# Designing a minibinder against endoglucanase Cel5A

The target is endoglucanase Cel5A from Eubacterium cellulosolvens.

Target sequence: MGSSHHHHHHSSGLVPRGSHMSSGADSGEIILFSGSNHADFKAWGGDDWPSAFEISPKYEPMKLDLNKNFEIKVDYNGADIVLIFARWDKDIWAQISPYYVVDGTAVFTKEQIAKAYGSDDFSGLDYIAVKPLPSEEGVTVTKVSGIYTNGGSED

Starting binder: LEEEIREVIADLARKIAVVNRAIAWLRREAPGSKELERAQRLRIALRSAKGDFEMLLEAVEELRRRLQ

In silico complex, binder last:
Amino acid sequence: MGSSHHHHHHSSGLVPRGSHMSSGADSGEIILFSGSNHADFKAWGGDDWPSAFEISPKYEPMKLDLNKNFEIKVDYNGADIVLIFARWDKDIWAQISPYYVVDGTAVFTKEQIAKAYGSDDFSGLDYIAVKPLPSEEGVTVTKVSGIYTNGGSED
Amino acid sequence: LEEEIREVIADLARKIAVVNRAIAWLRREAPGSKELERAQRLRIALRSAKGDFEMLLEAVEELRRRLQ
Repeated sequence: MGSSHHHHHHSSGLVPRGSHMSSGADSGEIILFSGSNHADFKAWGGDDWPSAFEISPKYEPMKLDLNKNFEIKVDYNGADIVLIFARWDKDIWAQISPYYVVDGTAVFTKEQIAKAYGSDDFSGLDYIAVKPLPSEEGVTVTKVSGIYTNGGSED
Repeated sequence: LEEEIREVIADLARKIAVVNRAIAWLRREAPGSKELERAQRLRIALRSAKGDFEMLLEAVEELRRRLQ
């Protein structure tokens, strides 16, 4: 009886050192949104929403593990943007400017977010959003993604 | 100028507190209602405005330090 069973949990077949050889794409990027969302600052204060991307983590589990070291990237056109991390019961509204913007992509680091939020413990987080700063034209957001980073990691 | 901006921030904080109480009431008495949804959106708008004024205050304070 030929064994179709593969019990190759063989330790010597596993690379012992930092075998993070994930053949995954070039970045391990986690897409949180892809499309074309627009927010028009002129319309806030009514039924229109003041943000071009938003998640309520208590209703839709985050694909990005906020306990890891991460960056958030936003592809956008139009107005300058801020990232929002908010928790209602602690009266937290962290409004974070990009760490940098290159070629229509804004990058936000966990360090910035945690500093503005007052903690790197995001349990109980209610709201994440990308919103335009005041402008005539508003903003269009085409992609929001996260990437886990090893920058500054001792590992 | 900074004091006037701080007063606007304080006024927005008071409005947010009222909206928070309204949201709590609506969650108990009218869960899933359009009124609850609108109150939640109003809270977001008020917090967005307050955040923008807080950024303005920081900018004014920083510029004043640099120019003195």

All structures and outcomes are computed rather than measured, with each effect judged by comparing predicted interfaces.

## Trial 1

Q: How does S48D, in the binder's second helix, affect the starting design?

A: It scores far below the start. Binder S48 lies against target K131 and hydrogen-bonds to it, whereas the variant cannot be placed reliably. Aspartate could pair with lysine in principle, but its charge may be hard to bury here.

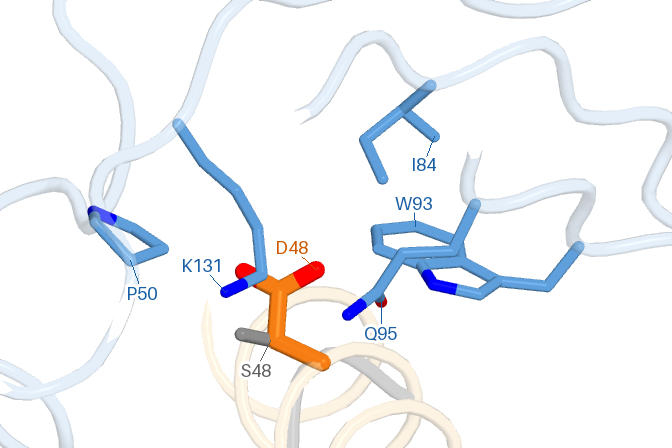
S48D overlaid on the earlier pose near target W93, Q95 and K131, with the old side chain gray, the new one orange and target residues blue. Each close-up shows one of several predicted models, with close polar atoms joined by dashes; the text goes by what most predictions agree on, which may be fewer bonds.

## Trial 2

Q: What happens with R41V, on the same helix?

A: The variant comes out far behind the start in the prediction. Binder R41 rests on target W49 and forms a salt bridge with E54. Valine lacks both the reach and the charge, which may explain why no dependable binding arrangement emerges.

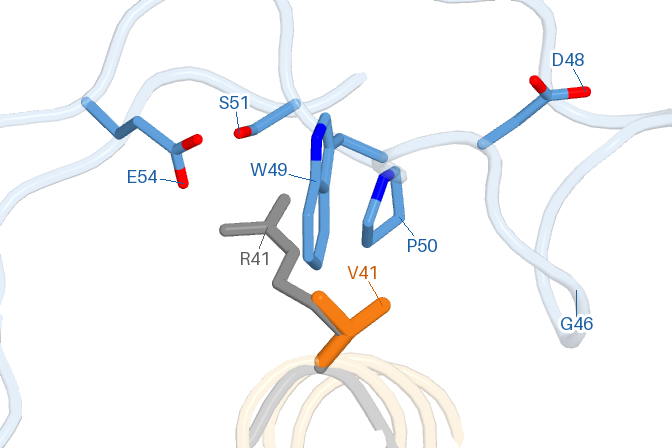
R41V overlaid on the earlier pose near target W49 and E54.

## Trial 3

Q: R47K exchanges one positive side chain for another. How does it fare?

A: It scores above the start and becomes the current lead. Lysine keeps arginine's salt bridge to target D91 and its contact with W93, gives up a backbone hydrogen bond to W93, and adds packing against W88. Binder S48 also meets W93, suggesting a closer fit among the tryptophans.

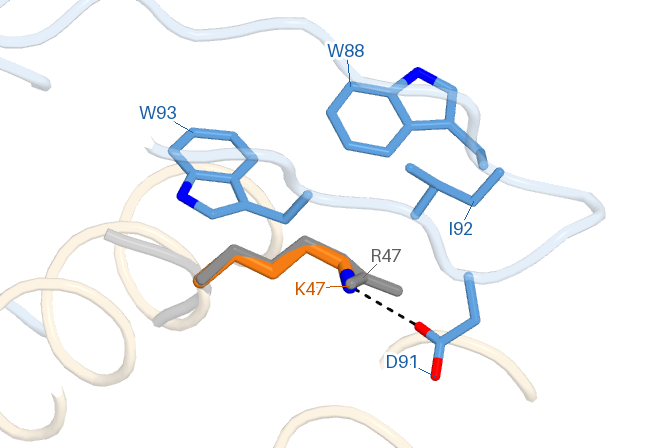
R47K beside target W88, D91 and W93.

## Trial 4

Q: What does adding a small side chain through G51S do?

A: The design is expected to be a much weaker binder than the current lead. Glycine only grazes target Q95, while serine hydrogen-bonds to W93 and Q95. However, binder S48 loses contact with W93, D52 its hydrogen bond to Q95, and M55 its packing on V82. The extra atoms probably crowd the interface.

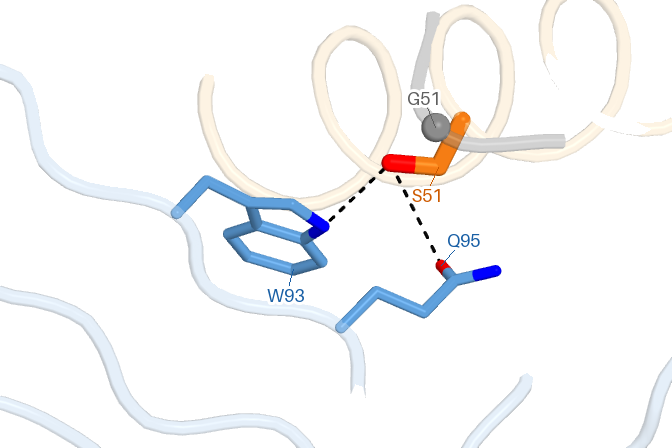
G51S beside target W93 and Q95.

## Trial 5

Q: How does I44M compare with the current lead?

A: It comes out behind in the prediction. Both side chains nestle among target W49, W88, W93 and Y127, so the contacts do not explain the difference.

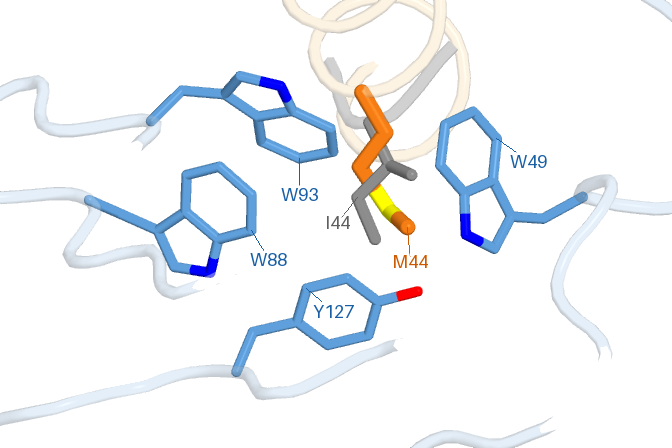
I44M among target W49, W88, W93 and Y127.

## Trial 6

Q: What follows from shortening a side chain with M55A?

A: A much weaker binder is expected. Methionine reaches target V82, Q95 and L133, while alanine makes no lasting contact, and binder D52 loses its hydrogen bond to Q95. Covering this largely nonpolar patch seems to take a longer side chain.

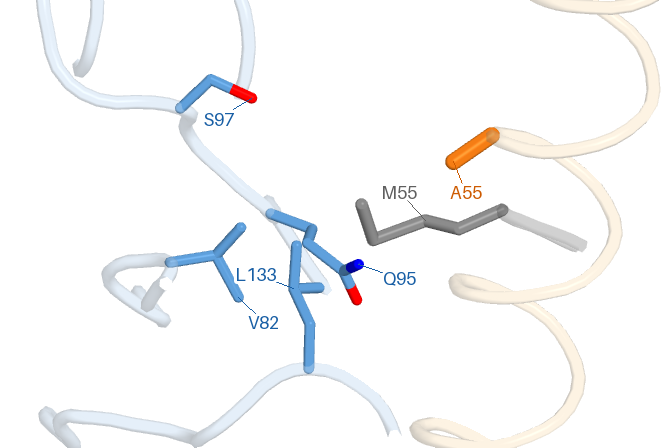
M55A near target V82, Q95 and L133.

## Trial 7

Q: K47Y replaces a charge with an aromatic ring. What is the result?

A: It comes out ahead in the prediction, and Y47 is carried forward. The binder shifts, and tyrosine replaces the salt bridge to target D91 with packing and a hydrogen bond while still touching W88 and W93. Its ring plausibly suits the tryptophans, and its hydroxyl the aspartate.

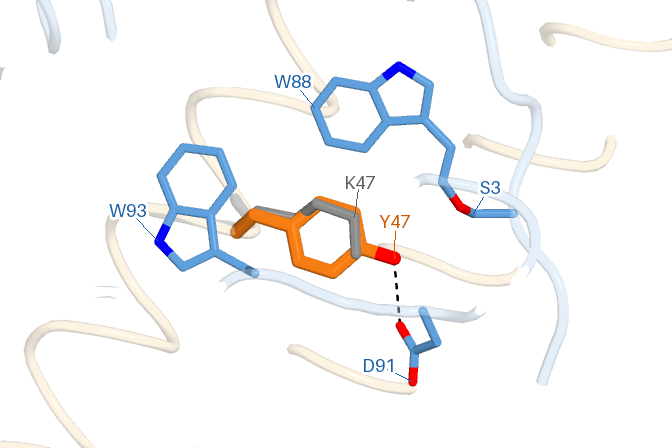
K47Y near target W88, D91 and W93, with the old binder overlaid on the new pose.

## Trial 8

Q: How does the combination R43K/I44P/Y47F perform?

A: It scores far below the current lead. In a shifted pose, binder K43 stays on target W88 and gains a salt bridge to D91, which binder N20 also hydrogen-bonds. F47 keeps tyrosine's packing without its hydrogen bond, and P44 trades target Y127 for W49. Proline may distort the helix, but no single change can be blamed.

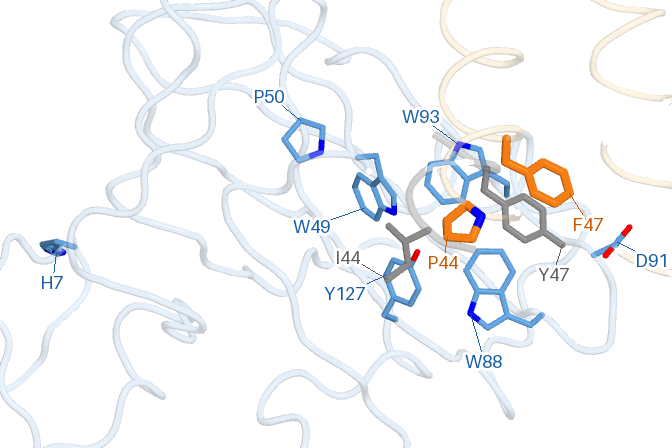
Y47F and I44P near target W49, W88, D91, W93 and Y127.

## Trial 9

Q: Where does E37A/Q40M/I44F place the design?

A: Behind the current lead in the prediction. Binder positions 37 and 40 have no persistent target contact before or after. F44 keeps target W93 and Y127 but exchanges W88 for P50. The ring may fit less well than isoleucine, though its effect is not isolated.

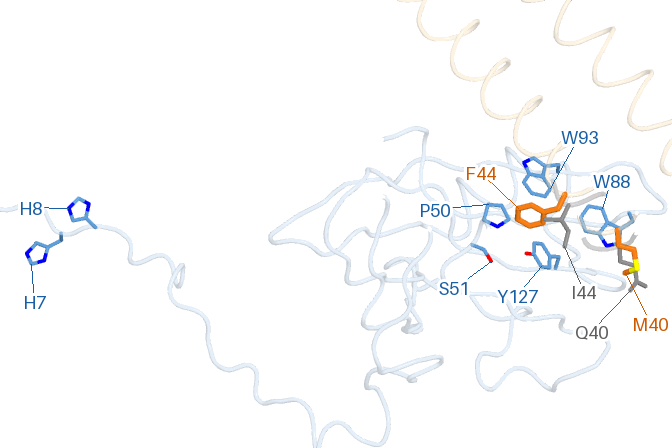
I44F and Q40M near target P50, W88, W93 and Y127.

## Trial 10

Q: What is the effect of Y47L?

A: The variant is expected to be a weaker binder. Leucine still touches target W88 and W93 but loses D91, the pose moves, and binder S48 parts from W93. Nonpolar packing alone apparently cannot match a ring with a hydroxyl.

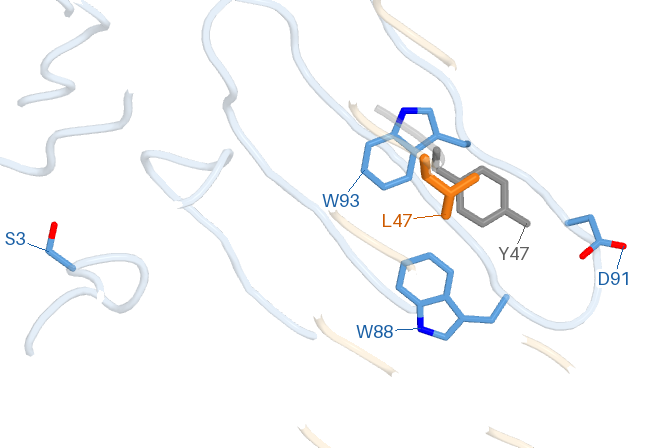
Y47L beside target W88, D91 and W93.

## Trial 11

Q: How does removing a charge with R43M play out?

A: The design scores below the current lead. Methionine, like arginine, lies against target W88, but the binder repositions. Its N20 gains packing and a hydrogen bond with W88, while I44 loses W93 and S48 loses packing on W93 and K131. Binder R27 also approaches target K58, another positive charge. These costs may outweigh the gain.

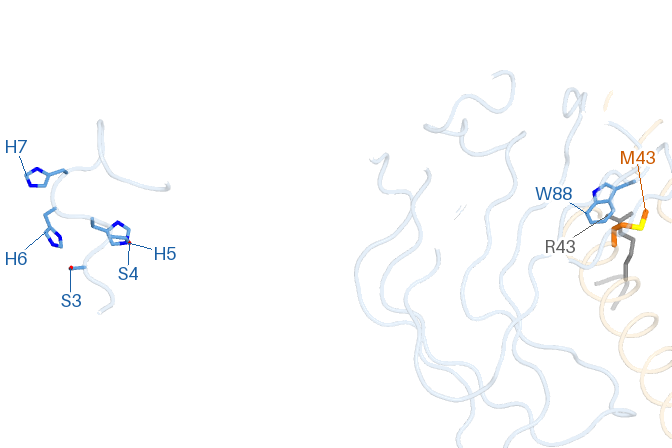
R43M near target H5, H6, H7 and W88.

## Trial 12

Q: What does the prediction make of E37Q/I44L/Y47E?

A: It comes out far behind, with no trustworthy placement. In the current lead, binder E37 has no regular partner, while I44 and Y47 both engage target W88 and W93. Glutamate at 47 might repel target D91, but the changes cannot be separated.

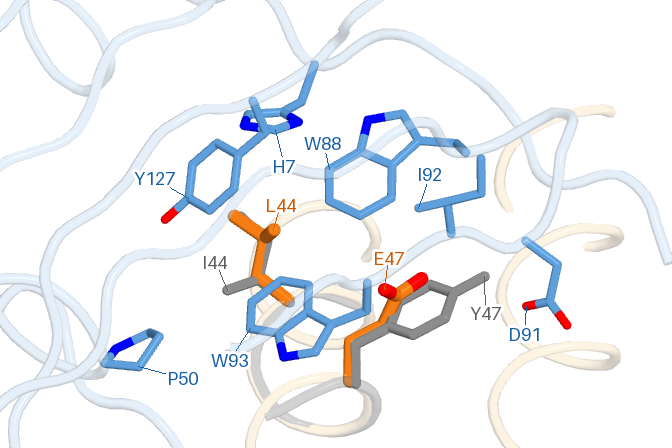
I44L and Y47E overlaid on the earlier pose near target W88, D91, W93 and Y127.

## Trial 13

Q: How does Q40L, a polar-to-nonpolar change, fare?

A: It scores far below the current lead. Binder Q40 has no consistent target contact, yet the leucine variant cannot be positioned with confidence. The contacts leave this unexplained.

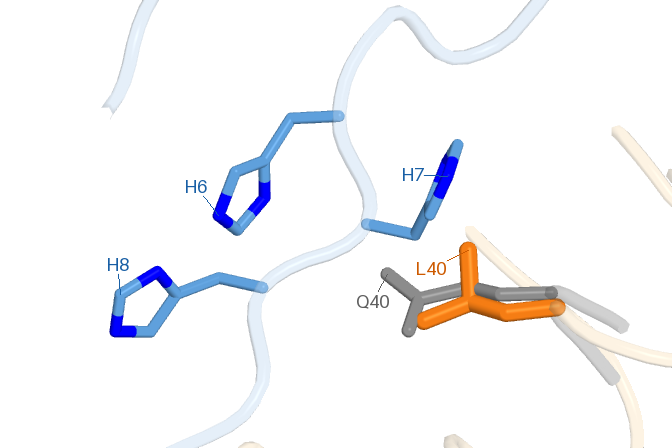
Q40L overlaid on the earlier pose near target H6, H7 and H8.

## Trial 14

Q: L1M/A49I/F53Y alters the binder's first residue and its second helix. What happens?

A: The design is expected to be a stronger binder and becomes the current lead. None of these positions holds a stable target contact in either design, so the contacts offer no explanation, and no individual change earns the credit.

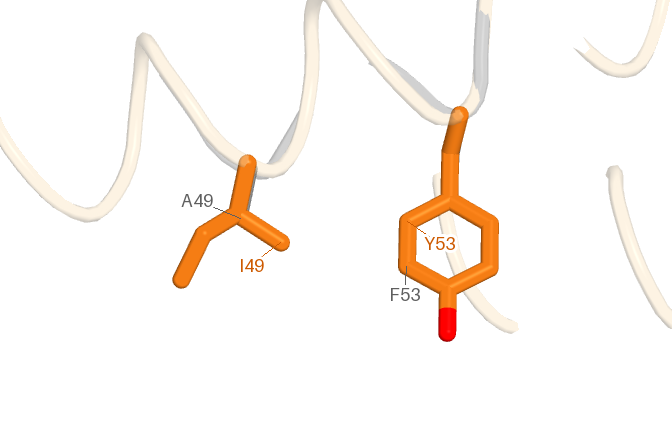
A49I and F53Y, with no target residue close enough to be drawn.

## Trial 15

Q: What does G51T do to this design?

A: It puts it far behind in the prediction. Where glycine skims target W93 and Q95, threonine presses on Q95 and the pose shifts. Binder Y47 gains packing on D91, but S48 loses packing on W93 and K131, and D52 its hydrogen bond to Q95. As with serine, there seems to be too little room.

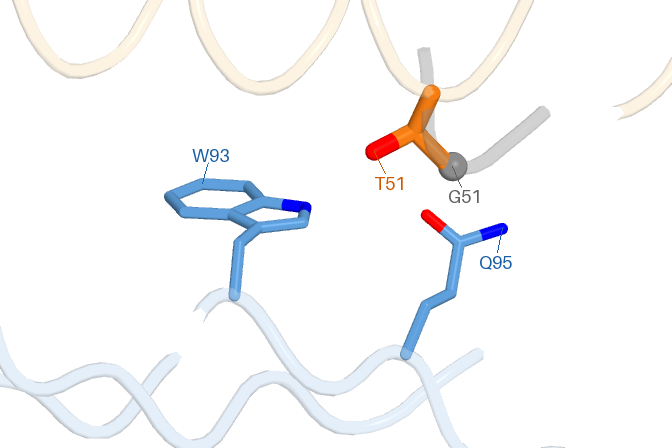
G51T beside target W93 and Q95.

## Trial 16

Q: How does Y47V/S48Q/M55V compare with the current lead?

A: It scores far below, and its placement is uncertain. The changes replace the binder's hydrogen-bond partners for target D91 and K131 and shorten the side chain covering V82 and L133. Any of them could contribute.

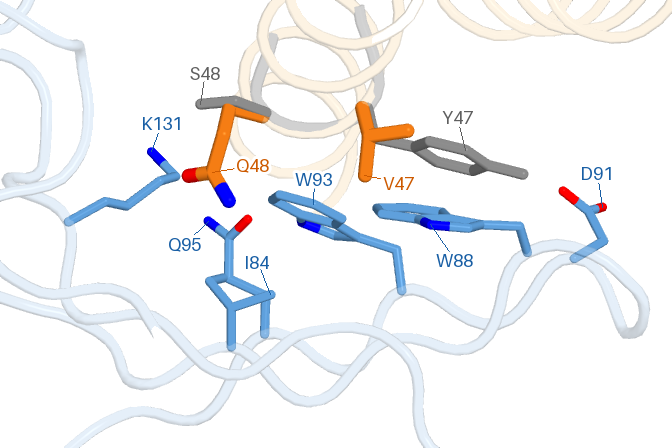
S48Q and Y47V overlaid on the earlier pose near target W88, D91, W93 and K131.

## What the predictions favor

The best design comes from trial 14 and carries L1M/R47Y/A49I/F53Y. It scores far above the start, with a confidently predicted interface.

Final binder: MEEEIREVIADLARKIAVVNRAIAWLRREAPGSKELERAQRLRIALYSIKGDYEMLLEAVEELRRRLQ

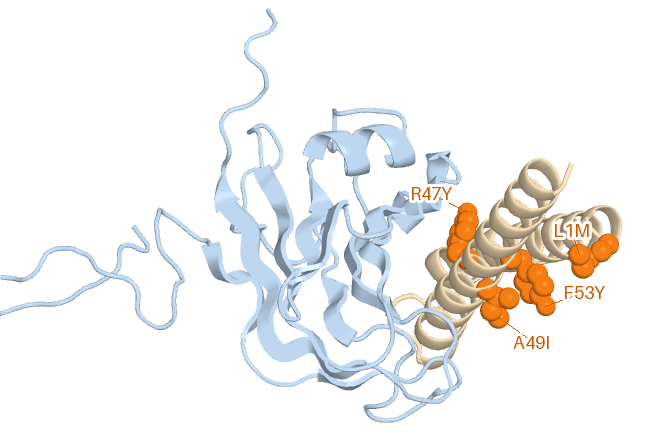
The final complex, with the target pale blue, the binder pale orange and side chains that differ from the start as orange spheres.

The predictions favor a helix that lays nonpolar surface against the target's aromatic residues, with polar partners alongside. At binder position 47, tyrosine does best among the residues tried, touching target W88 and W93 while hydrogen-bonding to D91. At 44, isoleucine is preferred to methionine against target W49, W88 and Y127, and the long M55 covers target V82, Q95 and L133.

Around these, the favored design keeps arginine at 41 for target W49 and E54, and at 43 for W88. A small serine at 48 hydrogen-bonds to target K131, and an acidic D52, never itself varied, pairs with K131 and Q95.

The predictions disfavor replacing glycine at 51, even when new hydrogen bonds form, as well as aspartate at 48 and short side chains at 41 or 55. Proline at 44 and glutamate at 47 are suspect, though seen only in combinations. Positions without lasting contacts also matter: the predictions favor glutamine over leucine at 40, and M1, I49 and Y53 as a group.